The target is the DUF3783 domain-containing protein from Coprothermobacter, possibly only one domain of it: MVASERFLLFHGFTEEELHVLIKTCKTLFPDKDLVFAVTTETNMQWKVSELIEEVLKEHEYMKQQKGV
The binder is a nanobody (VHH), and the starting sequence is: QVQLVESGGALVQPGGSLRLSCAASGFTDRIHIMRWYRQAPGKEREWVAGMSVIRGLPSYEDSVKGRFTISRDDARNTVYLQMNSLKPEDTAVYYCNVYSKRDYWGQGTQVTVSS

The predicted pose of the binder on its target:
Amino acid sequence: MVASERFLLFHGFTEEELHVLIKTCKTLFPDKDLVFAVTTETNMQWKVSELIEEVLKEHEYMKQQKGV
Amino acid sequence: QVQLVESGGALVQPGGSLRLSCAASGFTDRIHIMRWYRQAPGKEREWVAGMSVIRGLPSYEDSVKGRFTISRDDARNTVYLQMNSLKPEDTAVYYCNVYSKRDYWGQGTQVTVSS
């Protein structure tokens, strides 16, 4: 199944590394709808399907908002 | 009953620091996003910083990057705003906003940066 969004989940990276990774991904795929997350103590307890569902719902909401 | 309790606003000299807190309670649905907005006299309310609980990522308005840090205690529904290197233009009422199916707003806490 090919979705319109591209979801990337990062685990164990530092803040500096994440900034580089996110910038690089946006440069490589400038026309793709990229959605980023990092693991947290809370979301690591979820099924992958639940995490993806919740992130995509939030992503749609954020398209109508300034900032997050 | 949903409650947002903001605290930490004060009068501080330029270059000083403040830490704001917003404690969220009474939510029955998953909290998605916790944010800070501010409104100076005669200006529109503007977004300052946000933390996605779901994604674990913070974001900042350009004028506060490097000076303000949003953080969250994973064990609590409490969000913090650490404000360093404060400037007179940071003077405003700071509002907590929480998104959980709809937006909820606090009553605000006054930050004044003045000599």

Numbering runs sequentially along each chain, so nanobody positions may not match the usual antibody schemes. The site on the target combines a greasy strand (V35 to V38), a helix face that is both acidic and greasy (E50, E54, V55, E58, Y61, M62), and loop residues including W46, G67 and V68. In the starting sequence, binder R30 in CDR1 pairs its charge with target E50 and E54, CDR2 lies along the strand and helix, and binder Y99 in CDR3 rests on target Y61. Structures and effects alike are computed, not measured: every effect reported here comes from the interface score of a structure prediction model.

The first round is R35K + V53I. There is reason to expect that the pair makes binding to the target stronger, so both substitutions enter the parent sequence. Position 35, in CDR1, keeps its hydrogen bond to target Y61 but loses the broader contact arginine made there. Position 53, in CDR2, goes from no steady contact to a light touch on target T40. These small changes don't explain the gain, and the round can't say which substitution matters.

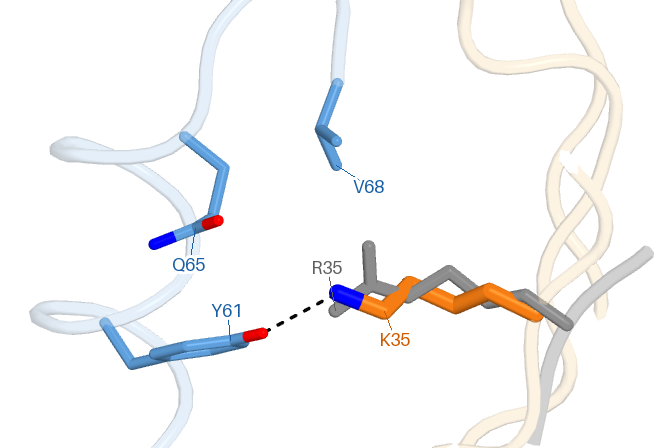
R35K, with the old side chain in gray, the new one in orange and target residues Y61, Q65 and V68 in blue. Here and below, any dashes link polar atoms that lie close in one sampled model; the discussion ignores those that don't recur across predictions.

The next round is K35R + I54A + D103E. What happens to predicted binding with these three is that it goes down, and the parent sequence stays as it is. R35 regains its contact with Y61, and E103 in CDR3 keeps a hydrogen bond to Y61 but loses its packing there. In CDR2, A54 keeps its backbone hydrogen bond to target N43 and still meets W46 and V55, but no longer covers E54 and E58. Nearby, binder H32 also lets go of E58. The lost contact around E58 may contribute, but the three substitutions can't be separated.

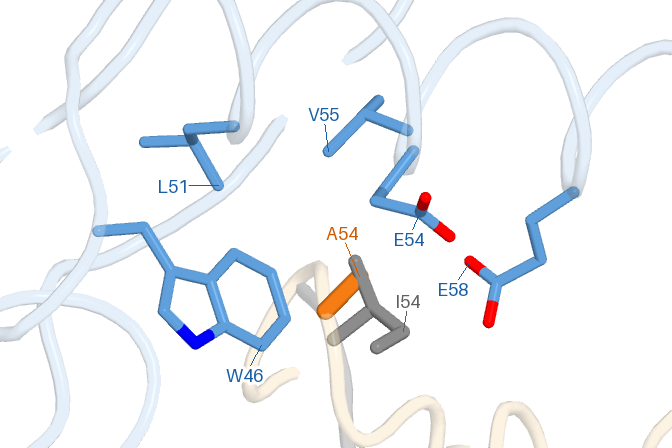
I54A, with target residues W46, L51, E54, V55 and E58.

Next comes I33F + S52A + R55M. The complex between the target and this variant is predicted to bind more tightly than the parent sequence, and all three substitutions are carried forward. F33 in CDR1 keeps the contacts with E58, Y61 and M62 and adds V68. A52 gives up serine's hydrogen bond to E58. M55 gives up arginine's salt bridge with E58, yet its backbone bonds to both V38 and E58, and its side chain lies against A37, V55, E58, H59 and M62. Greasy methionine probably suits A37, V55 and M62 better than a charged side chain does, though no single substitution can take the credit.

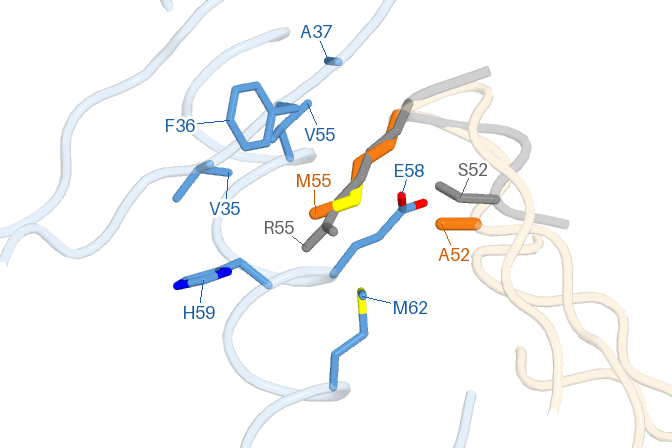
R55M and S52A, with target residues V35, F36, A37, V55, E58, H59 and M62.

The round after that is I53Q + I54L. There is reason to expect that this pair makes binding to the target far weaker, so the parent sequence is unchanged. Both positions are in CDR2, where I53 has only a faint contact with E58, while I54 bonds through its backbone to N43 and E58 and covers W46, E54 and E58. The model can't place the variant on the target with confidence, so there are no reliable new contacts to read, and the two substitutions can't be told apart.

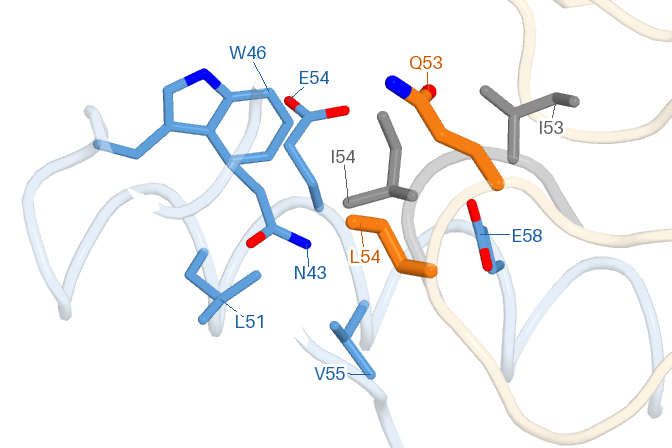
I53Q and I54L, with target residues N43, W46, L51, E54, V55 and E58.

Now R30H + M55K + S59I. What happens to predicted binding is that it goes down, and none of the three is kept. H30 still touches W46 and E54 but loses the salt bridges to E50 and E54. K55 keeps its backbone bonds and gains a hydrogen bond to H59, while I59, in CDR2, trades serine's hydrogen bond to the V68 backbone for greasy contact with M62 and V68. K35 also switches its hydrogen bond from Y61 to Q65. A charged lysine is probably less at home than methionine beside A37, V55 and M62, but the round doesn't isolate it.

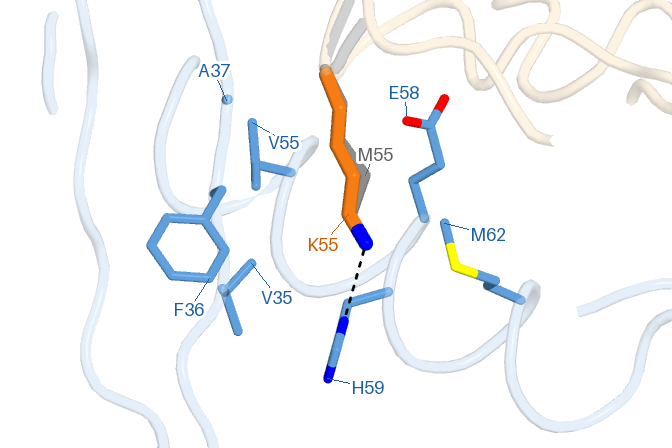
M55K, with target residues V35, F36, A37, V55, E58, H59 and M62.

This round is R30H + S59Y. The complex between the target and the variant is predicted to bind about as tightly as the parent sequence, which stays in place. H30 again keeps W46 and E54 without the salt bridges. Y59 loses the hydrogen bond to the V68 backbone and lies against M62 instead. Tyrosine's large aromatic ring may make up for what is lost, which would also leave open how much R30H costs by itself.

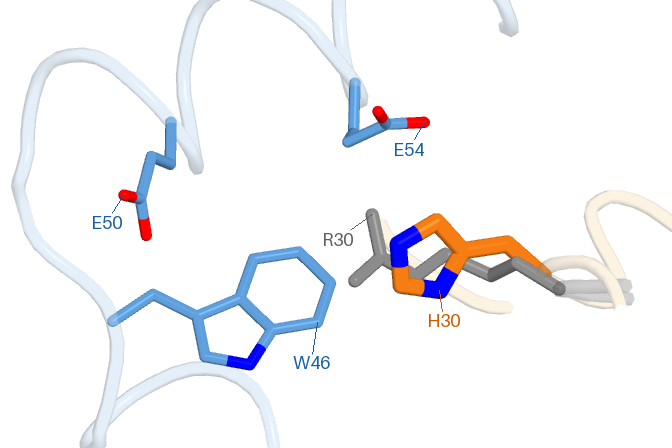
R30H, with target residues W46, E50 and E54.

Another pair follows, A52T + Y99Q. There is reason to expect that it makes binding to the target neither stronger nor weaker, and the parent sequence stands. T52 in CDR2 gains contact with V68. Q99 in CDR3 swaps tyrosine's contact with Y61 for a hydrogen bond to Q65. Elsewhere R30 loses its salt bridge with E50 and its packing on E54, and H32 turns from a hydrogen bond with E54 towards Y61. Gains and losses may simply offset each other.

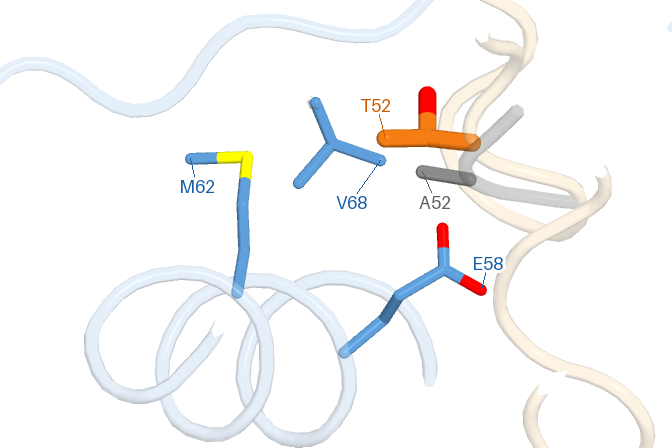
A52T, with target residues E58, M62 and V68.

I54L is now tried alone. What happens to predicted binding is that it goes down by a wide margin, so isoleucine stays. L54 still touches W46, E54 and E58 and adds V55, but its backbone now bonds to V38, a bond that belonged to M55, and its backbone bond to N43 is gone. M55 in turn loses A37 and V55. Leucine is as greasy as isoleucine and the same size, so its different shape is the likely problem. The swap is enough by itself for a large loss, whatever I53Q added when the two were paired.

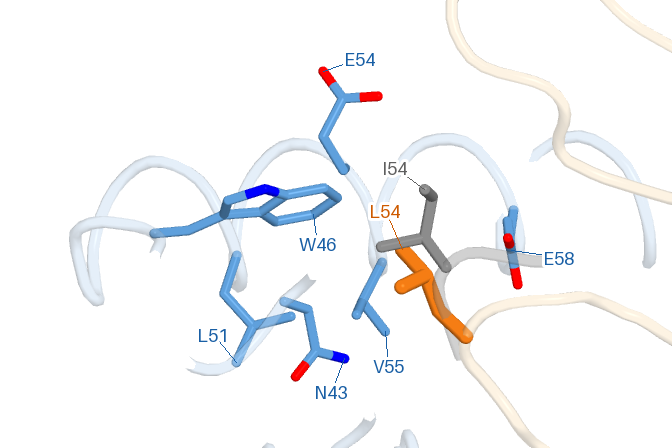
I54L, with target residues N43, W46, L51, E54, V55 and E58.

The following round is S59Q. The complex between the target and the S59Q variant is predicted to bind less tightly than the parent sequence, and S59 remains. Serine's hydrogen bond to the V68 backbone disappears, and glutamine offers only a faint contact with M62 in return. That poor exchange is a plausible reason, and it fits with tyrosine, which makes fuller contact with M62, being tolerated alongside R30H.

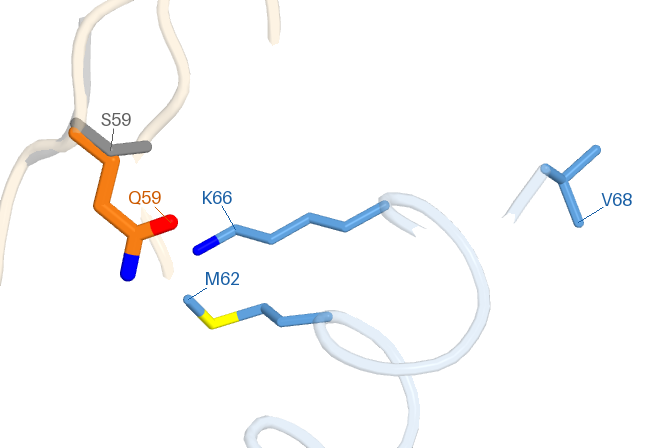
S59Q, with target residues M62, K66 and V68.

L57K comes next, at the CDR2 position facing the target's strand. There is reason to expect that it makes binding to the target far weaker, and L57 is kept. Leucine covers F36 and V38; lysine leaves both and only grazes M62. New contacts from R30 to E50 and from D74, in the framework, to the E41 backbone don't rescue it. A charged side chain is probably a poor match for this greasy strand.

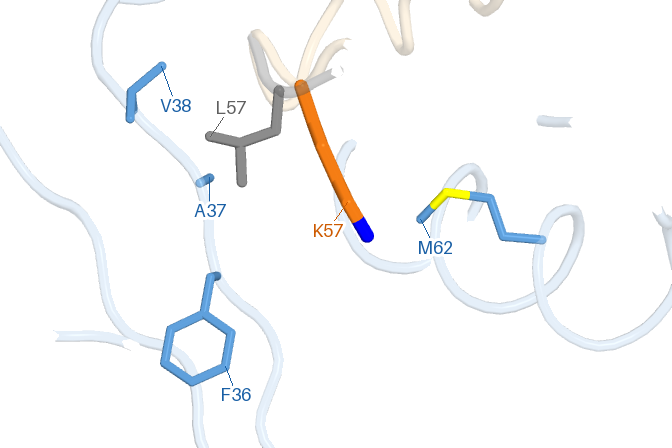
L57K, with target residues F36, A37, V38 and M62.

Two CDR2 positions change in G50S + I53Y. What happens to predicted binding is that it goes down, and neither is kept. S50 makes firmer contact with V68, and Y53 meets E58 as lightly as isoleucine did. L57 gains A37 and D103 gains a hydrogen bond to Y61, while R30 loses its salt bridge with E50 and both R30 and H32 lose packing on E54. This mix doesn't settle the cause.

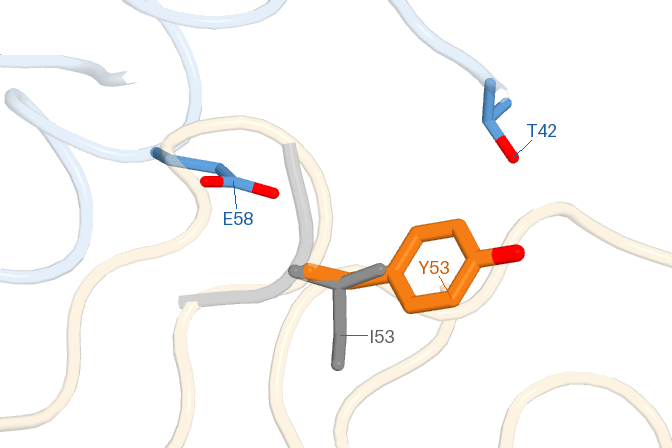
I53Y, with target residues T42 and E58.

R30D reverses the charge at a CDR1 position. The complex between the target and the R30D variant is predicted to bind far less tightly than the parent sequence, so R30 stays. Arginine pairs with E50 and E54 and covers W46; aspartate loses all of this and sits near E54 with the same negative charge. Repulsion is the likely reason, though S59 also loses its bond to the V68 backbone.

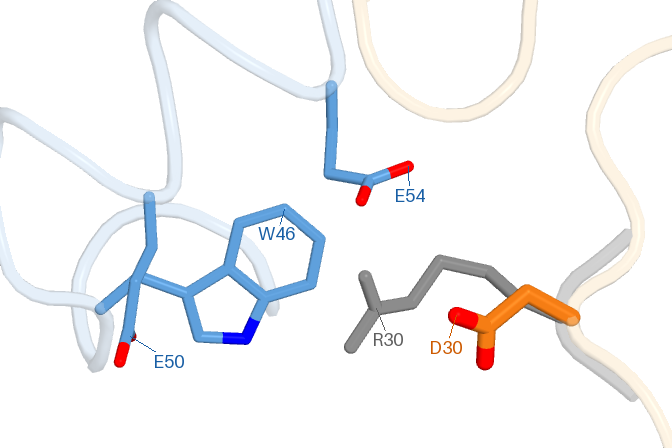
R30D, with target residues W46, E50 and E54.

This round is I54A by itself. There is reason to expect that it makes binding to the target stronger, and A54 joins the parent sequence. Alanine keeps the backbone bonds to N43 and E58 and the contacts with W46, E54 and E58, and it adds V55. Neighbouring I53 gains a backbone hydrogen bond to E58. A smaller side chain may let this stretch settle closer. The earlier loss with K35R and D103E arose beside R55 rather than M55, so I54A needn't have caused it.

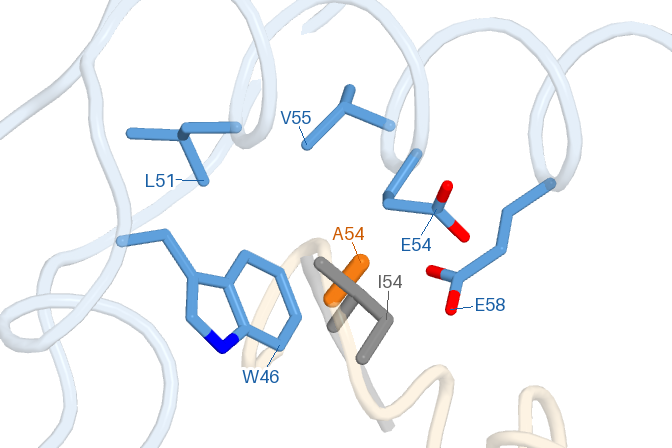
I54A, with target residues W46, L51, E54, V55 and E58.

On that new parent sequence comes I53T + M55L. What happens to predicted binding is that it goes down, and both are dropped. T53 touches W46 but loses the backbone bond to E58. L55 keeps its backbone bonds to V38 and E58 but no longer reaches A37, H59 or M62. Leucine's shorter reach may matter, although T53 could share the blame.

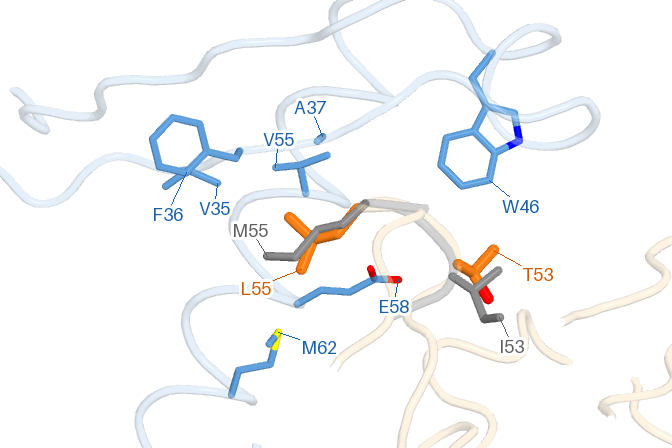
I53T and M55L, with target residues V35, F36, A37, W46, V55, E58 and M62.

F33L + Y99R changes CDR1 and CDR3 together. The complex between the target and this variant is predicted to bind far less tightly than the parent sequence, which is retained. L33 still meets E58, Y61 and M62 but loses V68, and R99 still lies against Y61. H32 also loses its hydrogen bond to E58 and its packing on E54 and K57. Leucine's smaller, non-aromatic side chain may cover the site less well, but the size of the drop can't be assigned to either substitution.

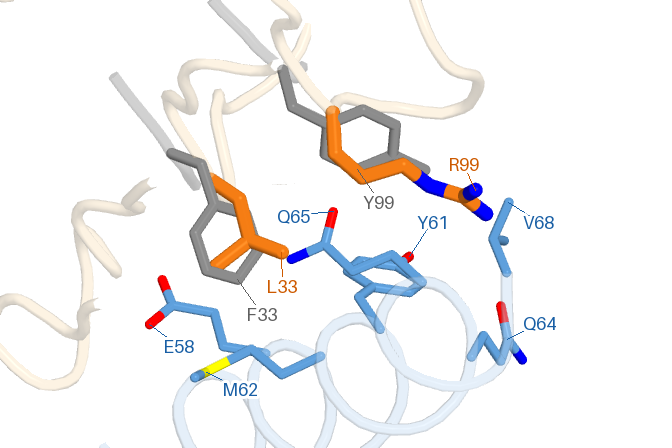
F33L and Y99R, with target residues E58, Y61, M62, Q64, Q65 and V68.

Three positions change in M55L + L57F + Y99W. There is reason to expect that together they make binding to the target weaker, and none is adopted. L55 keeps V55, E58 and M62 but loses A37 and H59. F57 holds F36 and V38 and adds A37, while W99 still covers Y61. The shrunken contact at 55 is the clearest loss, so it may be the reason, but the round doesn't isolate it.

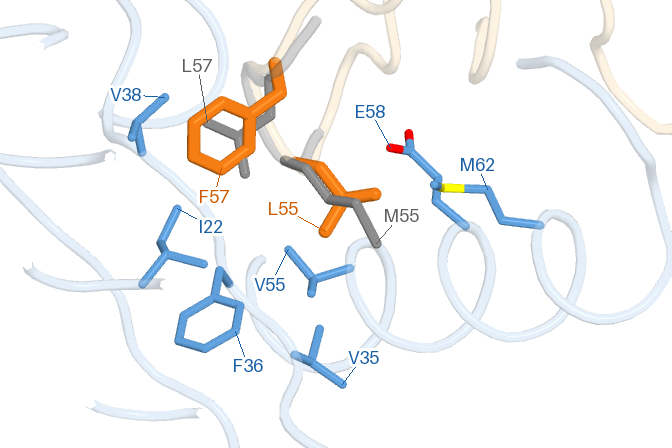
M55L and L57F, with target residues I22, V35, F36, V38, V55, E58 and M62.

R30Y puts an aromatic side chain at the CDR1 position facing the acidic helix. What happens to predicted binding is that it stays put, so R30 is retained. Tyrosine loses the salt bridges but touches W46, E50 and E54 and forms a hydrogen bond to E50. These contacts may make up for the missing charge, even though H32 loses its hydrogen bond to E58.

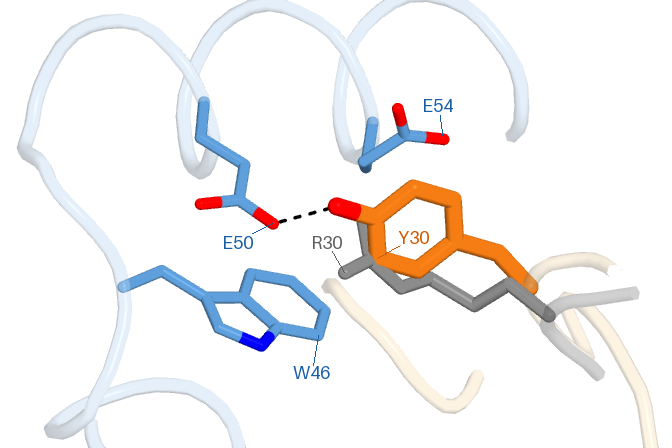
R30Y, with target residues W46, E50 and E54.

The overall best is the sequence reached with I54A. It carries I33F, R35K, S52A, V53I, I54A and R55M, and is predicted to bind far better than the starting sequence: QVQLVESGGALVQPGGSLRLSCAASGFTDRIHFMKWYRQAPGKEREWVAGMAIAMGLPSYEDSVKGRFTISRDDARNTVYLQMNSLKPEDTAVYYCNVYSKRDYWGQGTQVTVSS

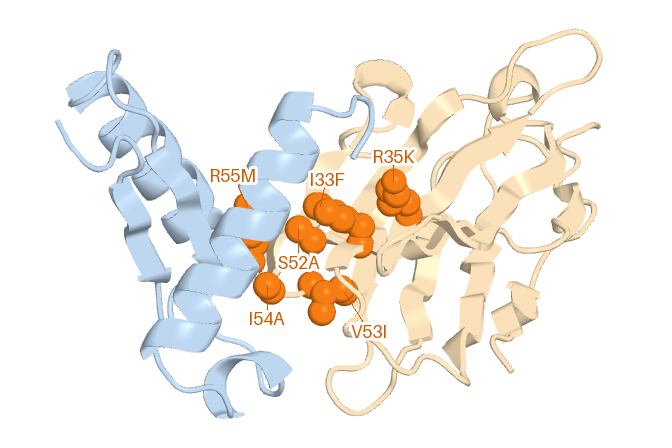
The whole final complex, with the target in pale blue, the binder in pale orange and the side chains that differ from the start as orange spheres.

For this target, the predictions favor a binder whose CDR2 fits closely against the strand and helix. Position 57 wants a greasy side chain against F36 and V38, and lysine there is costly. Position 54 wants something small: alanine does best, and leucine is strongly disfavored. Position 55 seems to want methionine, long and greasy, since lysine and leucine appear only in weaker variants, though always with other substitutions. Position 59 does well with serine, which bonds to the V68 backbone; glutamine is worse, and tyrosine is tolerated alongside R30H.

In CDR1, position 30 should avoid negative charge near E50 and E54. Arginine and tyrosine serve about equally well there, and histidine holds level when paired with S59Y. Phenylalanine at 33 looks favorable, but it was only ever changed in company. Position 99 in CDR3 is less clear: glutamine is tolerated beside A52T, while arginine and tryptophan appear only in weaker combinations.